# Tuning a minibinder against an ABC transporter ATPase

The target is an ABC transporter ATPase from a Flavobacteriales bacterium, possibly just one domain of it. Its binding site, formed largely by loops and helices, mixes greasy side chains with charged ones.

Target sequence: MLVDFNTISDESRLWVYGSESNLTNDQQAVISSKISEYLKTWDYHKNPLTASLIIKEDRFIIIALDDSEFGVGGCSIDSLQRIIQELEQELSISLLNRLNIFFRIDNMIRCVSTLKLSEHANNETLFYDLTIQKKNELSNWLKPIEEGWCANFIQ

Starting binder, 65 residues: MSKKTIEKVEKKARNIDYLSDLLKEFIELAKEEGNGGRSQRGHIIQAVEAIEKNAKQIKELIEND

Co-folded model of the target and the binder:
């Protein structure tokens, strides 16, 4: 069952995907339509799951699942990744590159490779932590690099 | 363990999980690069050190709870 993102539980499980480039309104419409169709069919042993999606800052696709009664299986996670891969192909965009790190600098979002992190940032640079897994973590997902998974990649 | 400690440990475990996938990507780049993957040595070491740091922090969180 697809619900509005504001209404889904704060304890909901999240998946976050970041686009290397800004998403146009047309791209966002295609992404929203394809993911919403998939989420409406999401179930665990024939029990419909409560899910939601939002696109933030023209960059981040955020999918939420209320897993208070039923967990999501590995097959559903693999199917979600396949849907994202299909969107990458259809739209010629990049959503799955684990090397990408997203910074907020001067009210703009920059995307650089982990391989070049030291050239573009320091421990205090604010980055978007795409590894968050609960809706209640969104309030603090923009954090200094020193608090995130990528801290050791600064000189 | 307190609920706050469990949440902190969970976050660091997720960091380790993500870093493990990143380490695998550096290894694949090293295989493709040739020359024994020399340019990826530093990145592999950085990923391993990050994993060690997160594991140490988990241990400290549990011991101090």
């Amino acid at each position: 069952m697809l619900v509005d993102f504001n209404t889904i539980s704060d304890e909901s499980r999240l998946w976050v995907y970041g686009s290397e480039s800004n998403l146009t309104n047309d791209q966002q419409a295609v992404i929203s339509s394809k993911i919403s169709e998939y989420l409406k069919t999401w179930d665990y042993h024939k029990n419909p799951l409560t899910a939601s999606l939002i696109i933030k800052e023209d960059r981040f696709i955020i999918i939420a699942l209320d897993d208070s009664e039923f967990g999501v299986g590995g097959c559903s996670i693999d199917s979600l990744q396949r849907i994202i891969q299909e969107l990458e192909q259809e739209l010629s965009i990049s959503l799955l590159n684990r090397l990408n790190i997203f910074f907020r600098i001067d009210n703009m979002i920059r995307c650089v490779s982990t391989l070049k992190l030291s050239e573009h940032a320091n421990n205090e640079t604010l980055f978007y932590d795409l590894t968050i897994q609960k809706k209640n973590e969104l309030s603090n997902w923009l954090k200094p690099i020193e608090e995130g998974w990528c801290a050791n990649f600064i000189q | 363990m307190s609920k706050k400690t469990i949440e902190k440990v969970e976050k660091k475990a997720r960091n380790i999980d993500y870093l493990s996938d990143l380490l695998k990507e550096f290894i694949e780049l090293a295989k493709e690069e040739g020359n024994g993957g020399r340019s990826q040595r530093g990145h592999i070491i950085q990923a391993v050190e990050a994993i060690e740091k997160n594991a140490k922090q988990i241990k400290e969180l549990i011991e101090n709870d």

The structures and binding effects described here come from computation, and none is an experimental finding. Each round mutates the template, meaning the best design so far. Binder residues are identified by position, while names such as R98 always refer to the target. Binder positions 11 to 29 lie in helix 1, and 40 to 50 in helix 2.

## Round 1: K to A at position 11, L to F at 19, D to E at 21

Q: The lysine forms a salt bridge with D129 and a hydrogen bond with T131, the leucine rests on F153, and the aspartate pairs with R98. Does this variant bind better than the template?

A: No, it is predicted to be a far poorer binder. No reliable pose emerges, so the cause is unclear.

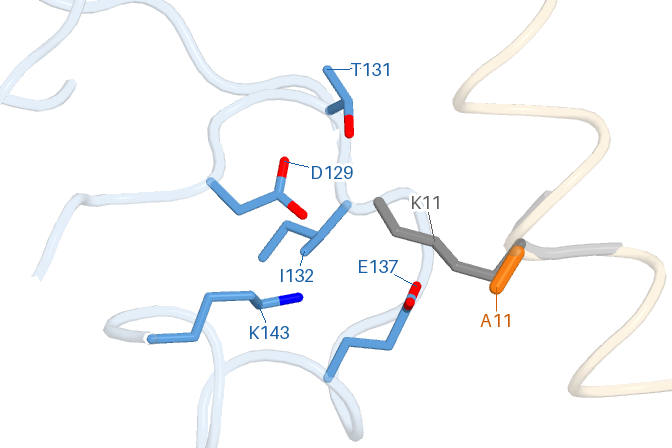
K to A at position 11, overlaid on the earlier pose near D129, T131 and K143, with the old side chain gray, the new orange and target residues blue. The close-ups each come from a single predicted structure, whose polar contacts are dashed; the discussion ignores those that don't recur across predictions.

## Round 2: L to Y at position 22, E to A at 25, F to A at 26

Q: The leucine nestles among R98, L99, W149 and F153, the glutamate pairs with R98, and the phenylalanine covers L99, L115 and F153. Is the variant tighter or looser?

A: Much looser, by prediction, with no dependable pose. Crowding one greasy contact while hollowing out another may be responsible.

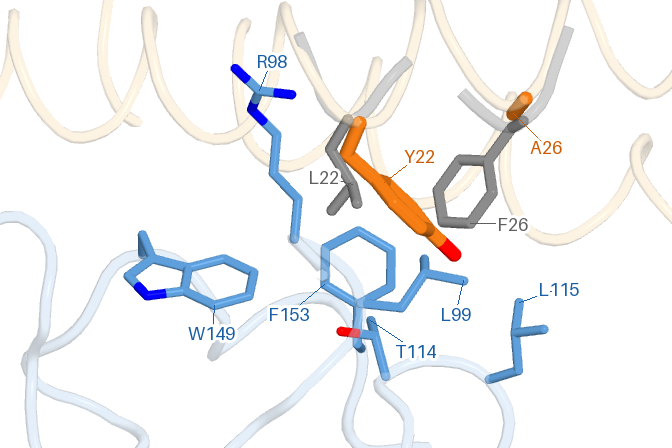
L to Y at position 22 and F to A at 26, overlaid on the earlier pose by L99, L115, W149 and F153.

## Round 3: Y to M at position 18, H to S at 43

Q: The tyrosine hydrogen-bonds to the R98 backbone and lies against R98, T131 and W149. The histidine meets L115. Do these mutations weaken the interaction?

A: No, predicted binding is essentially unaffected, and the template stays. Methionine keeps T131 and W149 but loses R98, while serine only grazes L115 and F153. Neither original ring seems essential.

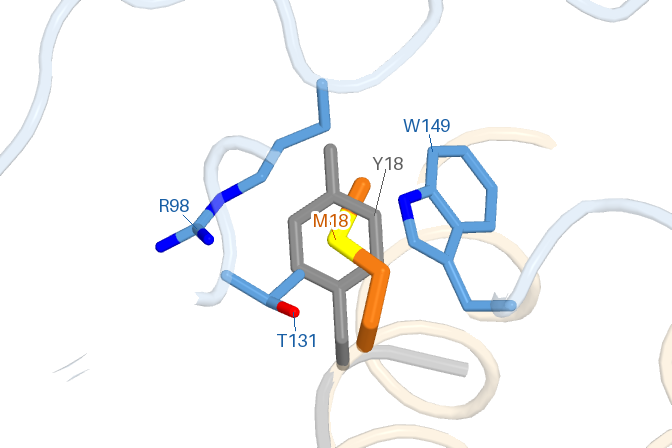
Y to M at position 18, with R98, T131 and W149.

## Round 4: R to Y at position 14, D to Y at 21, Q to S at 46

Q: The arginine touches Q133 and pairs with E137, and the aspartate pairs with R98. The glutamine hydrogen-bonds to the N152 backbone and contacts F153. Keep or toss?

A: Toss; computed binding worsens. The pose is uncertain, but neither tyrosine can replace a salt bridge, which may contribute.

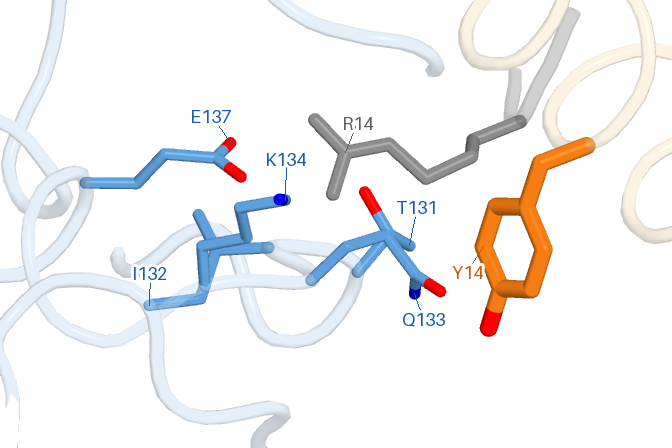
R to Y at position 14, near Q133 and E137.

## Round 5: H to F at position 43, A to G at 50

Q: The histidine lies against L115 and the alanine against N152. How would binding shift?

A: It is predicted to strengthen, making this the new template. Phenylalanine still meets L115, and glycine only brushes N152. A nonpolar ring plausibly suits leucine better, though either mutation could be helping.

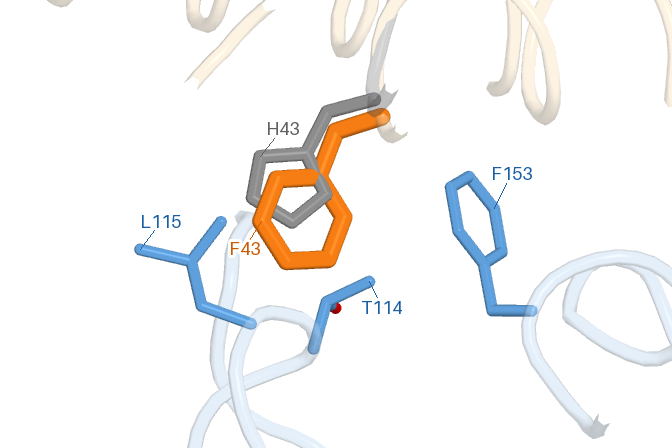
H to F at position 43, with T114, L115 and F153.

## Round 6: R to K at position 14, L to R at 19, L to I at 29

Q: The arginine engages Q133 and E137, leucine 19 sits on W149 and F153, and leucine 29 skims L99 and L115. Is this a better binder?

A: No, it is modelled as much poorer and lacks a trustworthy pose. Placing a charge against two aromatic rings is one possible cause.

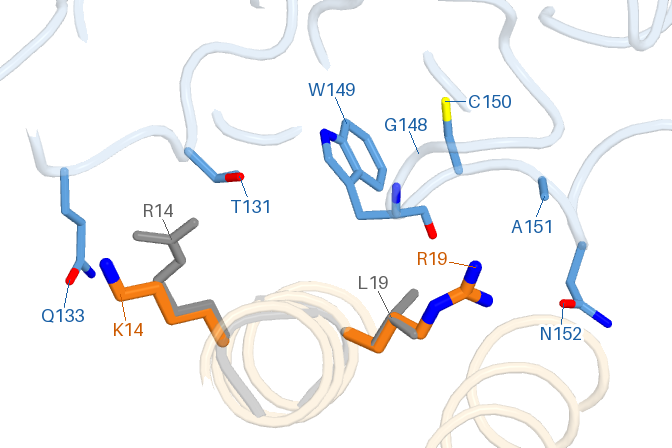
L to R at position 19 and R to K at 14, overlaid on the earlier pose near Q133 and W149.

## Round 7: E to V at position 25, F to Q at 43, G to A at 50

Q: The glutamate grazes L99, the phenylalanine rests on L115, and the glycine brushes N152. Tighter or looser than the template?

A: The prediction is looser. The new residues each contact those same partners, but position 22 loses R98 and W149. That loss, or a polar amide against L115, may explain the decline.

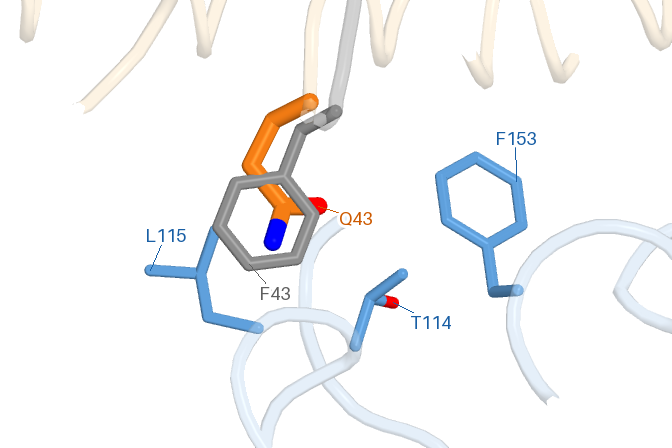
F to Q at position 43, with T114, L115 and F153.

## Round 8: E to Y at position 25, L to S at 29, F to E at 43

Q: The glutamate lightly touches L99, the leucine skims L99 and L115, and the phenylalanine covers L115. Does this set weaken the interaction?

A: Yes, greatly, in the model. Tyrosine reaches L99, but serine holds no steady contact, glutamate meets L115, and position 46 loses its hydrogen bond. The greasy patch probably dislikes these more polar partners.

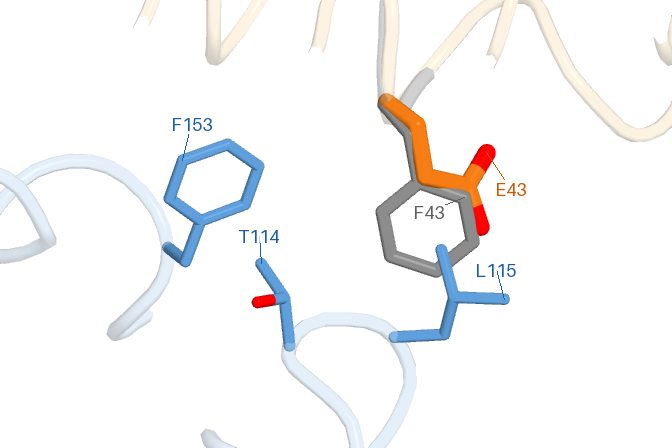
F to E at position 43, with T114, L115 and F153.

## Round 9: R to Y at position 14, F to Y at 26

Q: The arginine contacts Q133 and E137, and the phenylalanine spans L99, L115 and F153. Keep or toss?

A: Toss; predicted binding falls sharply, and no convincing pose is found. Losing a salt bridge or burying a hydroxyl could each be costly.

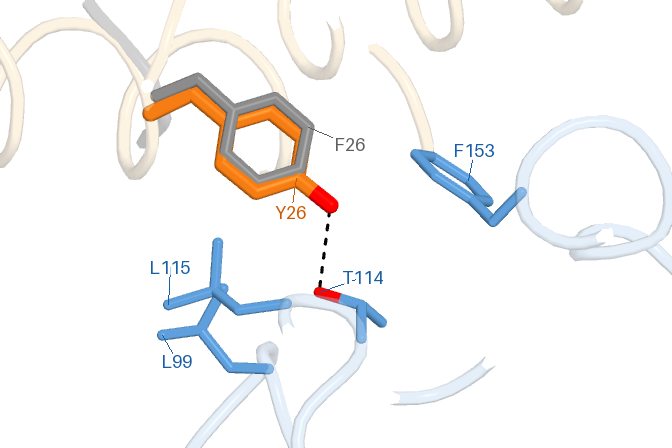
F to Y at position 26, with L99, L115 and F153.

## Round 10: L to M at position 29, Q to K at 40

Q: The leucine makes glancing contact with L99 and L115, and the glutamine with L115. Which way would binding move?

A: It is expected to strengthen, and this variant becomes the template. Methionine settles against L99, while lysine has no lasting contact. Methionine's flexible reach is a likely reason, though it is not tested alone.

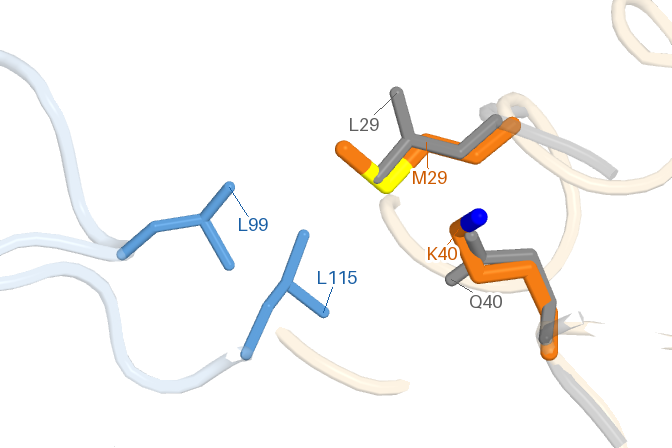
L to M at position 29 and Q to K at 40, with L99 and L115.

## Round 11: Y to I at position 18, F to H at 43

Q: The tyrosine touches R98, T131 and W149 and hydrogen-bonds to the R98 backbone. The phenylalanine lies on L115. Does this pair make a better binder?

A: No, a poorer one is predicted. Isoleucine loses R98, while histidine keeps L115 and adds a hydrogen bond to its backbone. Round 3 tolerates losing R98 here, so isoleucine's branching or the more polar ring may be the cost.

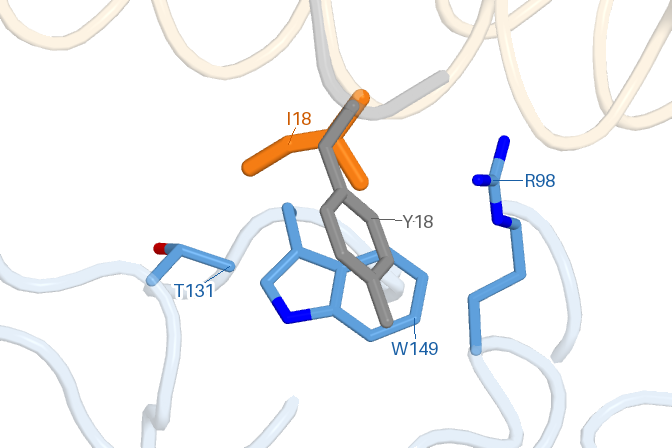
Y to I at position 18, with R98, T131 and W149.

## Round 12: L to I at position 22, M to V at 29

Q: The leucine contacts R98, L99, W149 and F153, and the methionine L99. Is binding tighter or looser?

A: Looser, as computed. Isoleucine loses F153, valine makes no stable contact, and position 25 loses a salt bridge with R98. Shape and reach seem to matter even among greasy residues.

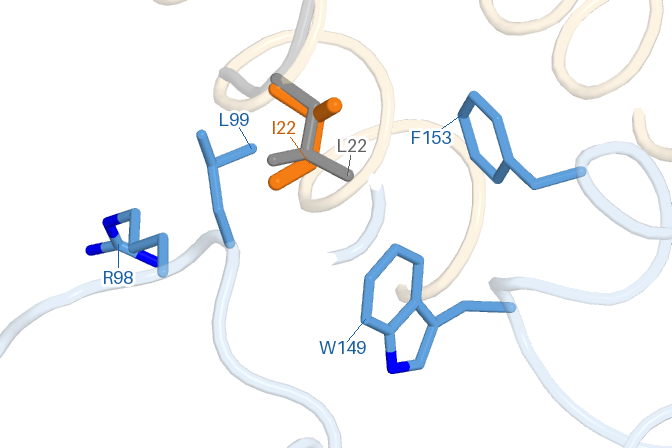
L to I at position 22, with R98, L99, W149 and F153.

## Round 13: K to E at position 11, Y to K at 18, G to K at 42

Q: In this template the lysine only grazes E137, and the glycine has no regular partner. The tyrosine meets R98, T131 and W149. Do these mutations weaken the interaction?

A: No, it is predicted to tighten, giving a new template. Glutamate pairs with K143, despite sitting near the like-charged D129. Lysine 18 keeps T131, W149 and the R98 backbone hydrogen bond, and lysine 42 brushes Q155. Position 14 gains a hydrogen bond to the T131 backbone, while position 21 loses its R98 salt bridge. The gains apparently outweigh the losses.

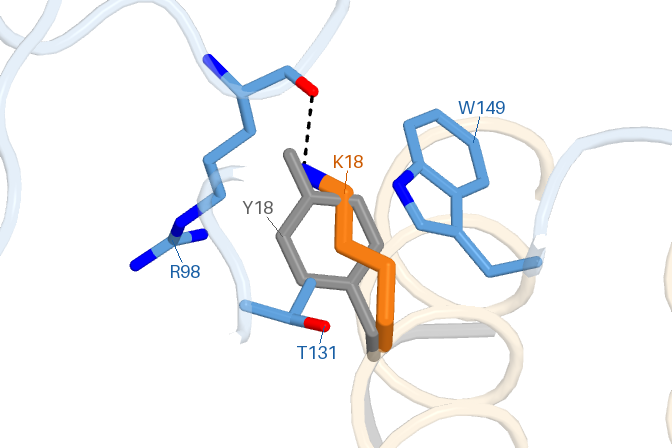
Y to K at position 18, with R98, T131 and W149.

## Round 14: R to K at position 14, Q to H at 46

Q: The arginine engages Q133, E137 and the T131 backbone. The glutamine touches F153 and hydrogen-bonds to the N152 backbone. Keep or toss?

A: Toss; modelled binding worsens. The salt bridge and packing survive, but both backbone hydrogen bonds vanish, suggesting that charge and bulk alone are insufficient.

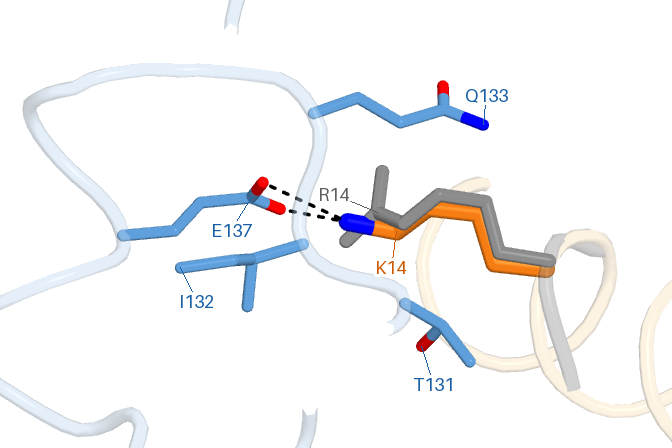
R to K at position 14, with T131, Q133 and E137.

## Round 15: R to Q at position 14, E to K at 25

Q: The arginine holds T131, Q133 and E137, while the glutamate skims R98 and L99. How would binding respond?

A: It is predicted to weaken greatly. The binder adopts a different pose, with glutamine making no steady contact and lysine against W149. A lost anchor or repulsion from R98 could drive the move.

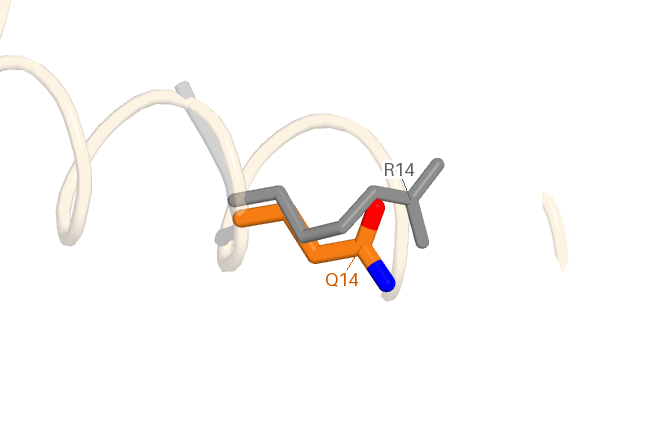
R to Q at position 14, with the old binder overlaid on the new pose and no target residue near enough to draw.

## Round 16: R to M at position 14, L to F at 22

Q: The arginine contacts T131, Q133 and E137, and the leucine fits among R98, L99, W149 and F153. Is this variant better than the template?

A: No, it is predicted to be far poorer, with no credible pose. Methionine cannot form the salt bridge, and phenylalanine may be too bulky.

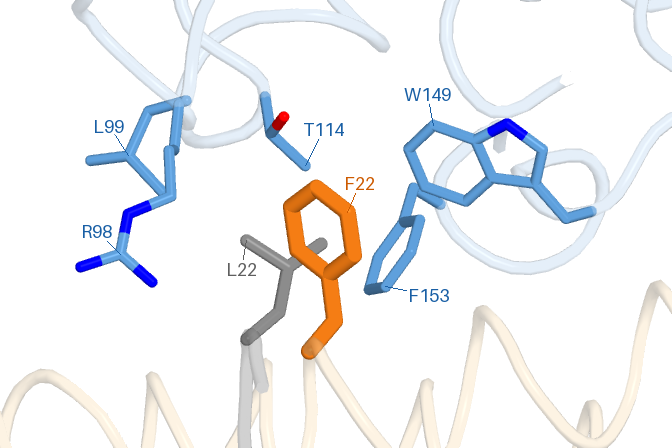
L to F at position 22, with R98, L99, W149 and F153.

## What the target wants

The best design comes from round 13 and carries the mutations of rounds 5, 10 and 13. It is predicted to bind far better than the start, with a confidently modelled interface.

Final binder: MSKKTIEKVEEKARNIDKLSDLLKEFIEMAKEEGNGGRSKRKFIIQAVEGIEKNAKQIKELIEND

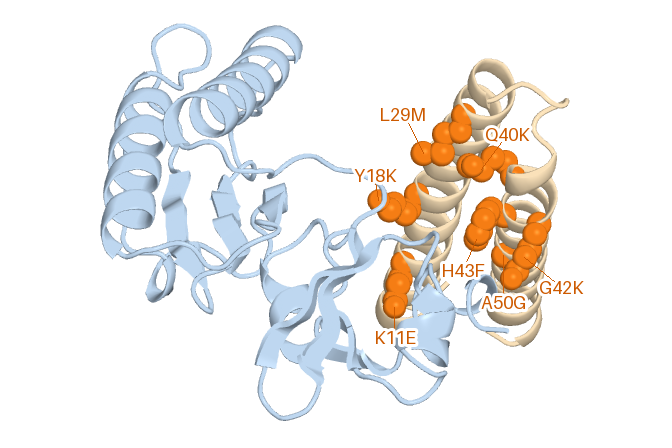
The final complex, with the target pale blue, the binder pale orange and side chains that differ from the start as orange spheres.

The predictions favor a greasy core against L99, L115, W149 and F153: leucines at positions 19 and 22, phenylalanines at 26 and 43, and methionine at 29. Asparagine 15 also rests on W149.

Around that core, they favor arginine at 14 for E137 and the T131 backbone, glutamate at 11 for K143, lysine at 18 for the R98 backbone, and glutamine at 46 for the N152 backbone.

They argue against replacing arginine 14, reshaping positions 22 or 26, shortening 29, or putting charge at 19 or 43. Every round changes several residues, so these preferences remain inferences from combinations.